# Reading a nanobody interface with exodeoxyribonuclease 7

The target is the small subunit of exodeoxyribonuclease 7 from Thermodesulfobacteriota.

Target sequence: MKSKMKFEDALVELKEIIKKLESGNLPLEDSIKLFQEGTELISFSHKKLSEIRKKVEILVEKNGETAFEDFEPES

Starting nanobody, numbered sequentially along the chain: QVQLQESGGGLVQAGGSLRLTCALSERIASFPYLGWFRQPPGKEREFVASLRPLIDIPHYTDSVKGRFTISRDNAENTLYLQMNSLKTEDTAVYYCAANRNVLYVDEEYYAYWGQGTQVTVSS

Structure prediction before any mutation:
């Protein structure tokens, strides 16, 4: 099983990448490289957030289903 | 081909300092991660420190925090490890290594390795 970086570490790196790119102090080649690295981190972070959102949506649906079942007669 | 060459190892008394240097054949900024690893006598190679060179984020194993500092010089294409307050437990062959993966950060993803430099810390 491949070990990927932690979500929180990816966010720290993204913050620093954005800061570095906004400074405008990098040569073009390094800026392109850092931007490419940033897009990988963004894609990874979006995937992790989507997984969290799906878990929350499932929990909300279960609470709604539980509430409906509580008001319906048992067969 | 990517080549890495360590230097700066040697014999030092406990409490002393050494600075390791790693010369790279490619631009240091082309690697998402650079690292130092060490192999103590009779033990497996272990992580020491790593650096994201473009954004200057270091990471350290717990046993070296506060004593070792990883750094780099982009113009000279060099990676450094400043080792202070050395202990006999720090005796090992030290390797520099480079990793092209952004997301896969463990040792197994470092594809490029130097030959190693011996550090011996005597009591």
């Amino acid at each position: 099983m491949k070990s990927k970086m932690k979500f929180e570490d990816a966010l720290v790196e993204l913050k620093e990448i954005i800061k570095k790119l906004e400074s405008g102090n990098l040569p073009l080649e390094d800026s392109i490289k850092l931007f490419q690295e940033g897009t990988e981190l963004i894609s990874f972070s979006h995937k992790k957030l989507s997984e969290i959102r799906k878990k929350v949506e499932i929990l909300v649906e279960k609470n709604g289903e539980t509430a409906f079942e509580d008001f319906e007669p048992e067969s | 081909q990517v080549q890495l060459q360590e230097s700066g190892g040697g014999l030092v008394q406990a409490g002393g300092s050494l600075r390791l240097t790693c010369a790279l054949s490619e631009r240091i900024a082309s690697f998402p991660y650079l690292g130092w690893f060490r192999q103590p006598p009779g033990k497996e190679r272990e992580f020491v420190a790593s650096l994201r060179p473009l954004i200057d984020i270091p990471h350290y194993t717990d046993s070296v925090k506060g004593r070792f500092t990883i750094s780099r010089d982009n113009a000279e294409n060099t990676l450094y490890l400043q080792m202070n307050s050395l202990k006999t437990e720090d005796t090992a062959v030290y390797y520099c290594a480079a990793n092209r993966n952004v997301l896969y950060v463990d040792e197994e993803y470092y594809a490029y390795w130097g030959q190693g430099t011996q550090v011996t810390v005597s009591s």

All structures and binding effects here are computed, not measured, and may be mistaken.

## CDR2 and CDR3 against the helices and the N-terminal tail

Problem: The binder's Arg52 forms salt bridges with target Glu13 and Glu37, and its Leu54 rests on target Asp30, Lys33 and Leu34. In CDR3, Leu103 meets target Met5 and Phe44, and Tyr104 lies against target Lys2 and Lys4. Does the mutant with R52N, L54R, L103I and Y104D improve predicted binding?

Solution: No, it is a large predicted regression, with no reliable bound structure. Asparagine cannot form Arg52's salt bridges, but any of the four replacements could be responsible. The starting design remains the incumbent.

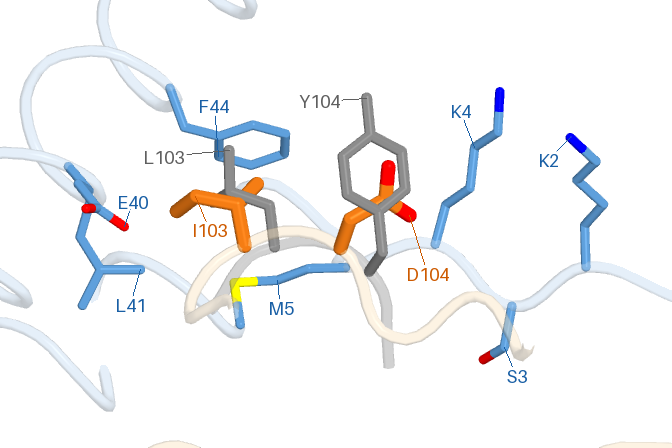
L103I and Y104D near target Lys2, Lys4, Met5 and Phe44, with old side chains gray, new ones orange and target residues blue. Only one of the repeated predictions is pictured each time, with dashes for its possible hydrogen bonds; only those that persist from model to model count as bonds in the text.

Problem: Binder Tyr104 leans on target Lys2 and Lys4, while Tyr109 grazes target Lys2 and Ser3. Is Y104R with Y109D a good or bad idea?

Solution: Bad idea; predicted binding drops. Arg104 only brushes target Met1 and Lys2, Asp109 finds no stable partner, and binder Leu103 loses its backbone hydrogen bond to target Met5. Arginine may be unwelcome beside two lysines, though the replacements are not separated.

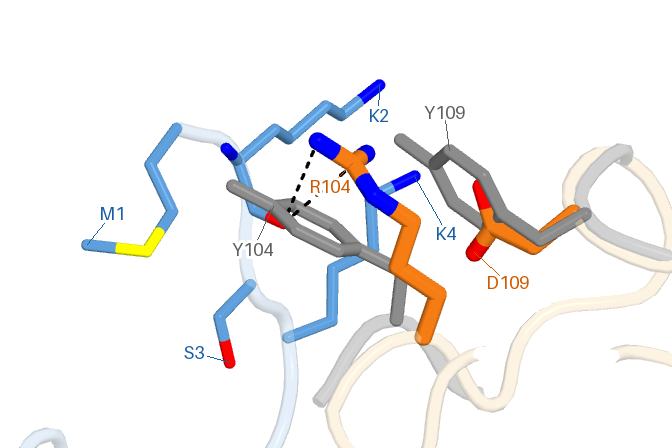
Y104R and Y109D beside target Met1, Lys2, Ser3 and Lys4.

Problem: Binder Arg52 bridges target Glu13 and Glu37, and Leu103 sits on target Phe44. Do R52L and L103E reduce predicted affinity?

Solution: Yes, it seems to fall sharply, and no dependable pose emerges. One replacement removes a positive charge between two acids, and the other brings a negative charge to a hydrophobic contact. Either could be costly.

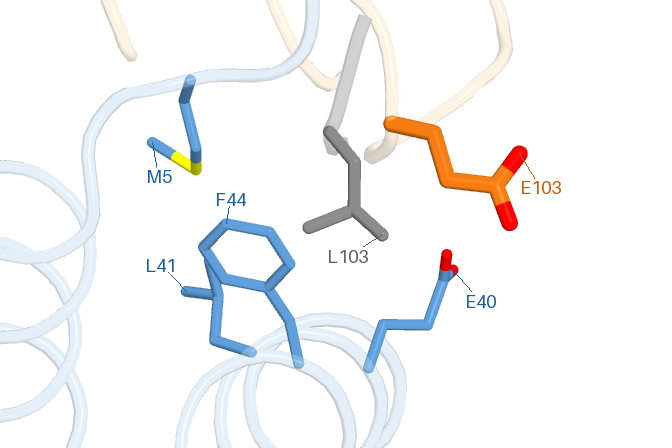
L103E, overlaid on the incumbent's pose, with target Met5, Glu40, Leu41 and Phe44.

Problem: Asp106 in CDR3 hydrogen-bonds to target Ser3. Is D106G expected to enhance or reduce affinity?

Solution: It is expected to do neither, so the incumbent stays. Gly106 hardly reaches target Ser3, but binder Val105, Glu108 and Tyr109 all pick up contacts with that serine, which probably compensates.

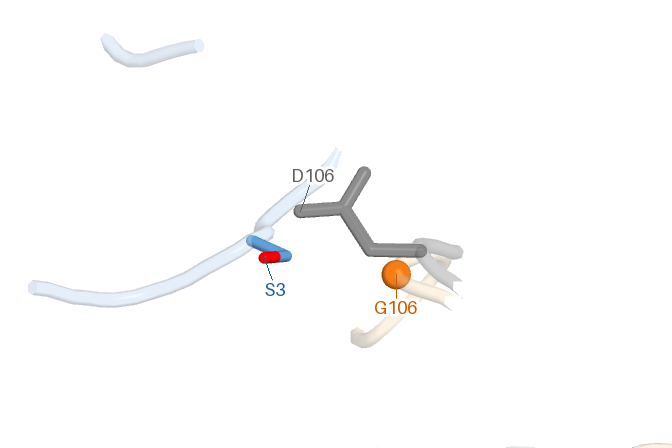
D106G next to target Ser3.

Problem: Ile55 in CDR2 contacts target Glu13, Glu16, Ile17, Lys20 and Leu34. Val105 in CDR3 skims target Ser3 and Met5. Does I55L with V105P improve predicted binding?

Solution: Yes, it is a predicted improvement, and this mutant becomes the incumbent. Leu55 keeps every partner except Glu13, Pro105 settles on target Met5, and binder Leu103 now reaches target Leu41. Binder Tyr33 loses its hydrogen bond to target Glu13. Leucine may fit the helical surface better, or proline may steady the loop; the credit cannot be divided.

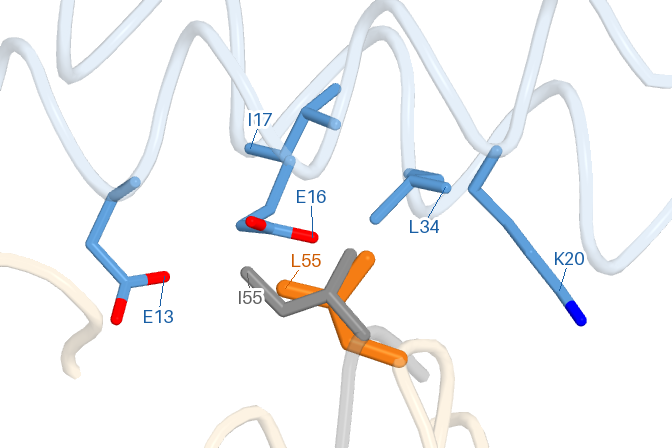
I55L among target Glu13, Glu16, Ile17, Lys20 and Leu34.

Problem: Arg27 in CDR1 pairs with target Glu29 and Asp30. Binder Leu103 touches target Leu41 and Phe44 and bonds to the backbone of target Met5. Is R27K with L103F a good or bad idea?

Solution: Bad idea; predicted binding drops steeply, and the complex cannot be modelled with confidence. Lysine preserves the charge, so the bulky ring at 103 is the likelier cause, though it is not tested alone.

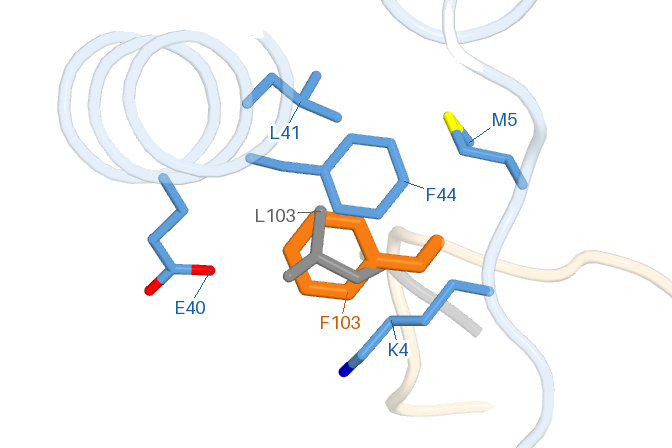
L103F near target Met5, Leu41 and Phe44.

Problem: Binder Leu55 lies against target Glu16, Ile17, Lys20 and Leu34, and Asp106 against target Ser3. Do L55Y and D106F reduce predicted affinity?

Solution: Yes, it seems to decrease greatly. No trustworthy pose is available to explain why, but both positions receive large aromatic rings, and either might be crowded.

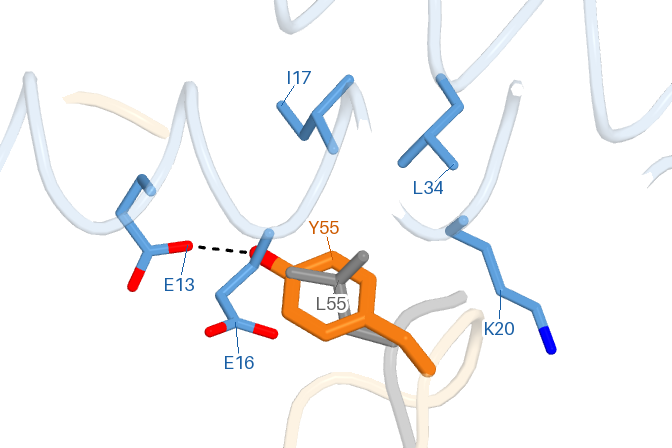
L55Y among target Glu16, Ile17, Lys20 and Leu34.

## Charged surfaces and the CDR3 loop

Problem: Ile57 in CDR2 rests against target Glu16. Is I57R expected to enhance or reduce affinity?

Solution: It is expected to enhance it, and the mutant takes over as incumbent. Arg57 forms salt bridges with target Glu13 and Glu16, while neighboring binder Asp56 gains one with target Lys20. A long, positive side chain apparently suits these acids, one helical turn apart, better than a hydrocarbon does.

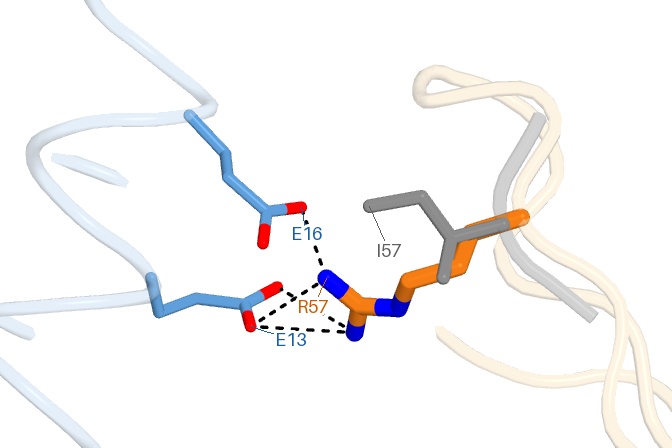
I57R facing target Glu13 and Glu16.

Problem: Binder Ser30 grazes target Lys33, and Leu54 covers target Asp30, Lys33 and Leu34. Leu103 meets target Met5, Leu41 and Phe44, and Tyr104 touches target Ser3 and hydrogen-bonds to Lys4. Do S30T, L54N, L103R and Y104F together improve predicted binding?

Solution: No, the predicted regression is large. Thr30 packs against target Lys33, but Asn54 keeps only Leu34 while adding a hydrogen bond to Glu37. Arg103 retains only target Phe44, and Phe104 scarcely touches Ser3. Making two leucines polar plausibly costs the most, though nothing isolates them.

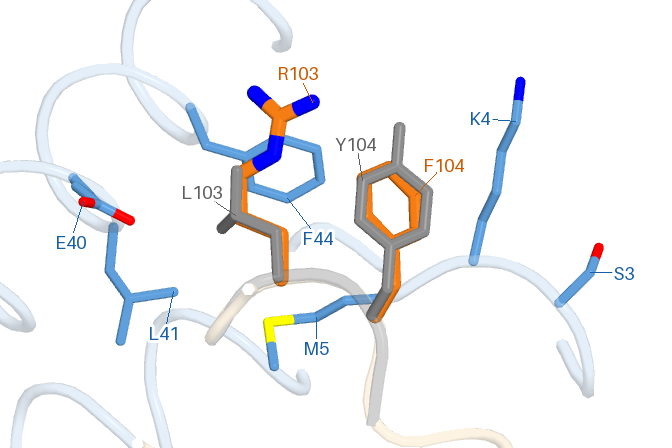
L103R and Y104F near target Ser3, Lys4, Met5, Leu41 and Phe44.

Problem: Binder Tyr104 lies along target Ser3 and Lys4, with a hydrogen bond to the latter. Is Y104N alone a good or bad idea?

Solution: Neither, really. Predicted binding holds steady, and the incumbent is kept. Asn104 hydrogen-bonds to target Ser3, while binder Leu103 loses its backbone bond to target Met5. The ring appears dispensable when a small polar group replaces it.

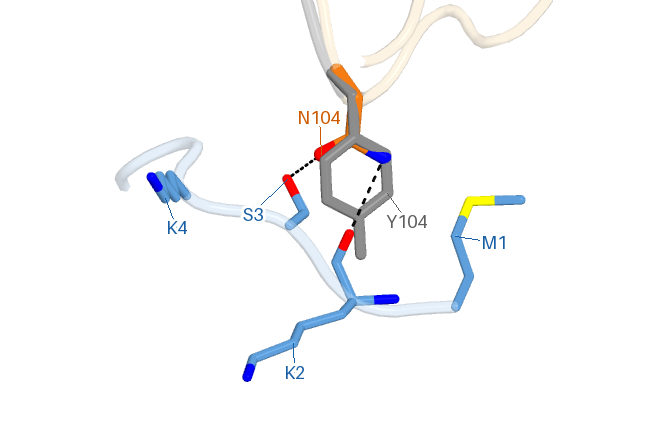
Y104N beside target Lys2, Ser3 and Lys4.

Problem: In this incumbent, binder Asp106 sits against target Lys2. Does D106G reduce predicted affinity here?

Solution: No, it seems steady, and the replacement is not adopted. Gly106 makes only a glancing contact with target Ser3, suggesting that the aspartate contributes little.

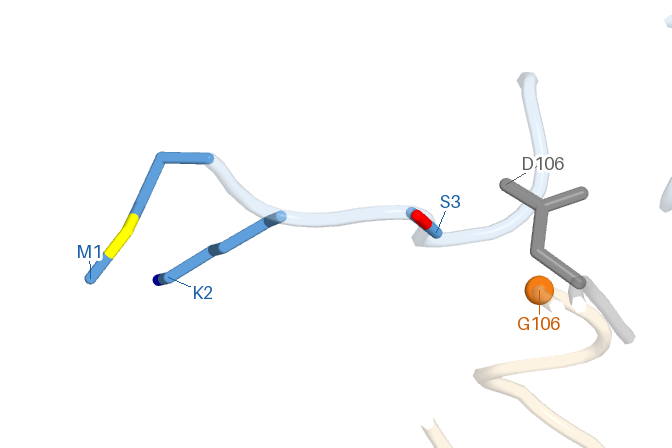
D106G near target Met1, Lys2 and Ser3.

## CDR1 and CDR2 along the helices

Problem: Tyr33 in CDR1 makes only faint contact with target Met5. Is Y33R expected to enhance or reduce affinity?

Solution: It is expected to reduce it. Arg33 comes near target Met5 and Glu13 but forms no salt bridge. The contacts do not explain the loss; perhaps tyrosine supports the binder's own loops.

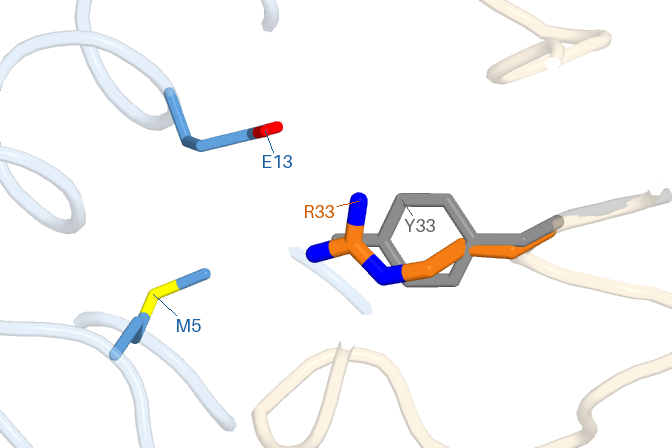
Y33R near target Met5 and Glu13.

Problem: Binder Leu55 touches target Glu16, Ile17, Lys20 and Leu34, and Arg57 pairs with target Glu13 and Glu16. Does L55I with R57L improve predicted binding?

Solution: No, it is a predicted regression. Ile55 keeps the same four partners, but Leu57 merely brushes target Glu13. Both of Arg57's salt bridges vanish, as does the one from binder Asp56 to target Lys20. That lost charge pairing is the likelier explanation.

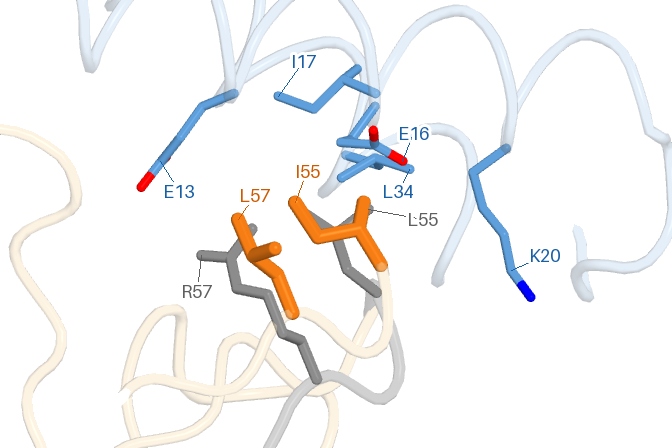
L55I and R57L against target Glu13, Glu16, Ile17, Lys20 and Leu34.

Problem: Binder Leu54 rests on target Asp30, Lys33 and Leu34, and Asp56 pairs with target Lys20. Is L54R with D56E a good or bad idea?

Solution: Bad idea; predicted binding drops a long way. Glu56 preserves its salt bridge, and Arg54 even gains one with target Glu37, although it leaves Asp30. The contacts alone do not account for so large a fall. Arginine may sit poorly against target Leu34 and the positive Lys33.

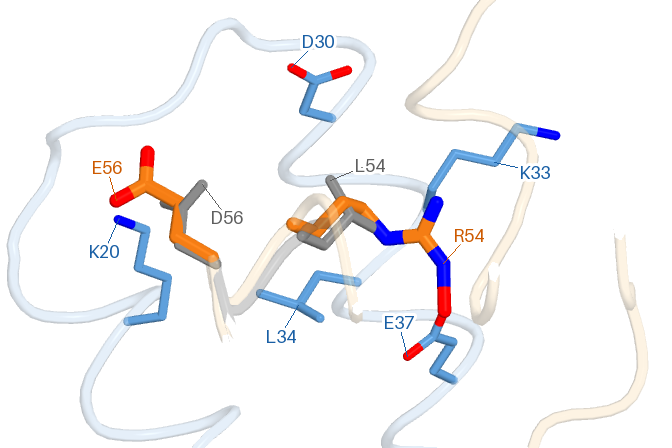
L54R and D56E with target Lys20, Asp30, Lys33, Leu34 and Glu37.

## The hydrophobic patches and their borders

Problem: Val102 in CDR3 touches target Glu40, and binder Leu103 engages target Met5, Leu41 and Phe44. Do V102E and L103Y reduce predicted affinity?

Solution: Yes, it seems to decrease severely. Glu102 holds no lasting contact, perhaps repelled by target Glu37 and Glu40. Tyr103 touches target Met5 and Leu41 but loses Phe44 and the backbone hydrogen bond. Both replacements may contribute.

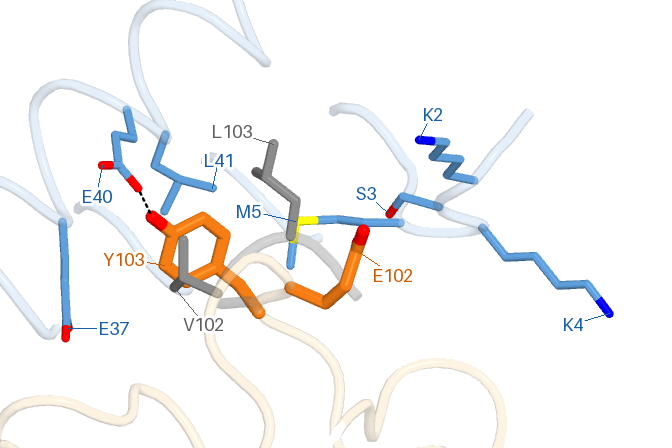
V102E and L103Y near target Met5, Glu37, Glu40 and Leu41.

Problem: Binder Leu55 occupies the patch formed by target Glu16, Ile17, Lys20 and Leu34. Is L55Y alone expected to enhance or reduce affinity?

Solution: It is expected to reduce it greatly. Tyr55 hydrogen-bonds to target Glu13 and keeps Glu16, but abandons Ile17, Lys20 and Leu34. Binder Asp56 also loses its salt bridge. The ring probably cannot fit where leucine does, which could also explain the L55Y/D106F mutant.

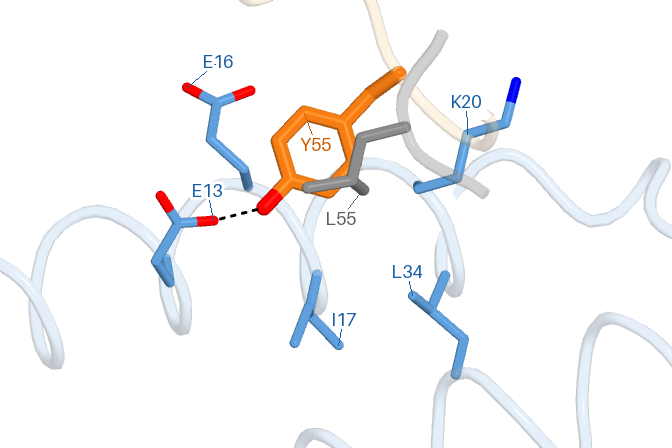
L55Y with target Glu13, Glu16, Ile17, Lys20 and Leu34.

Problem: Binder Arg27 pairs with target Glu29 and Asp30, and Val102 touches target Glu40. Tyr104 lies on target Ser3 and Lys4, and Asp106 on target Lys2. Do R27K, V102L, Y104N and D106G together improve predicted binding?

Solution: Yes, this is a predicted improvement and the new incumbent. Leu102 spans target Glu37, Glu40 and Leu41, and Gly106 forms backbone hydrogen bonds with target Lys2 and Ser3. Lys27 keeps only the bridge to target Glu29, and Asn104 makes little contact. Since Y104N and D106G are each neutral alone, the longer reach of Leu102 is an attractive explanation, but the replacements may act jointly.

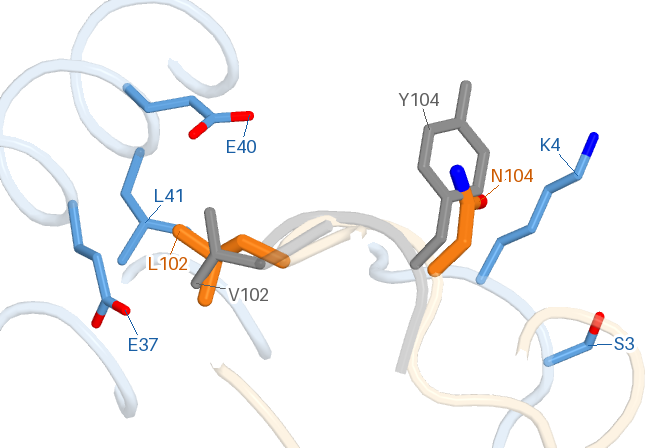
V102L and Y104N near target Ser3, Lys4, Glu37, Glu40 and Leu41.

Problem: Binder Ser50 just reaches target Met1, and Arg57 bridges target Glu13 and Glu16. Is S50K with R57S a good or bad idea?

Solution: Bad idea; predicted binding drops, so the incumbent stands. Neither new residue holds a stable target contact, and binder Phe47 loses target Met1. Removing Arg57's salt bridges again coincides with a loss, though Lys50 may share the blame.

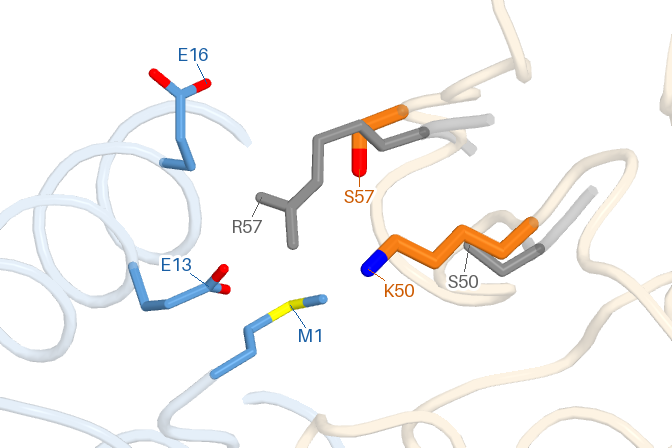
S50K and R57S near target Met1, Glu13 and Glu16.

## What the target favors

The best design carries R27K, I55L, I57R, V102L, Y104N, V105P and D106G. It is predicted to bind far better than the starting nanobody, with a confidently modelled interface.

Final sequence: QVQLQESGGGLVQAGGSLRLTCALSEKIASFPYLGWFRQPPGKEREFVASLRPLLDRPHYTDSVKGRFTISRDNAENTLYLQMNSLKTEDTAVYYCAANRNLLNPGEEYYAYWGQGTQVTVSS

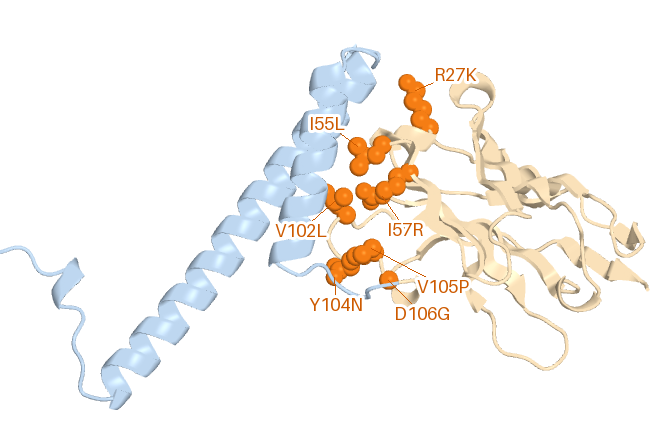
The final complex, with the target pale blue, the binder pale orange and side chains that differ from the start as orange spheres.

The predictions favor aliphatic side chains on two hydrophobic patches. Binder Leu54 and Leu55 cover the one around target Ile17 and Leu34, while Leu102 and Leu103 cover target Leu41 and Phe44. Tyrosine at 55 is harmful by itself. Every mutant altering Leu54 or Leu103 also fares far worse, although each carries other replacements.

They also favor positive residues that reach the target's acids: Arg52 for Glu13 and Glu37, Arg57 for Glu13 and Glu16, and Lys27 or Arg27 for Glu29. The target's N-terminal tail is held largely through backbone hydrogen bonds from binder Leu103 and Gly106, and small residues are tolerated at binder positions 104 and 106.

The modelled results argue against aromatic rings at binder positions 55 and 103, charges at 54, 102 and 103, arginine in place of Tyr33, and giving up either CDR2 arginine.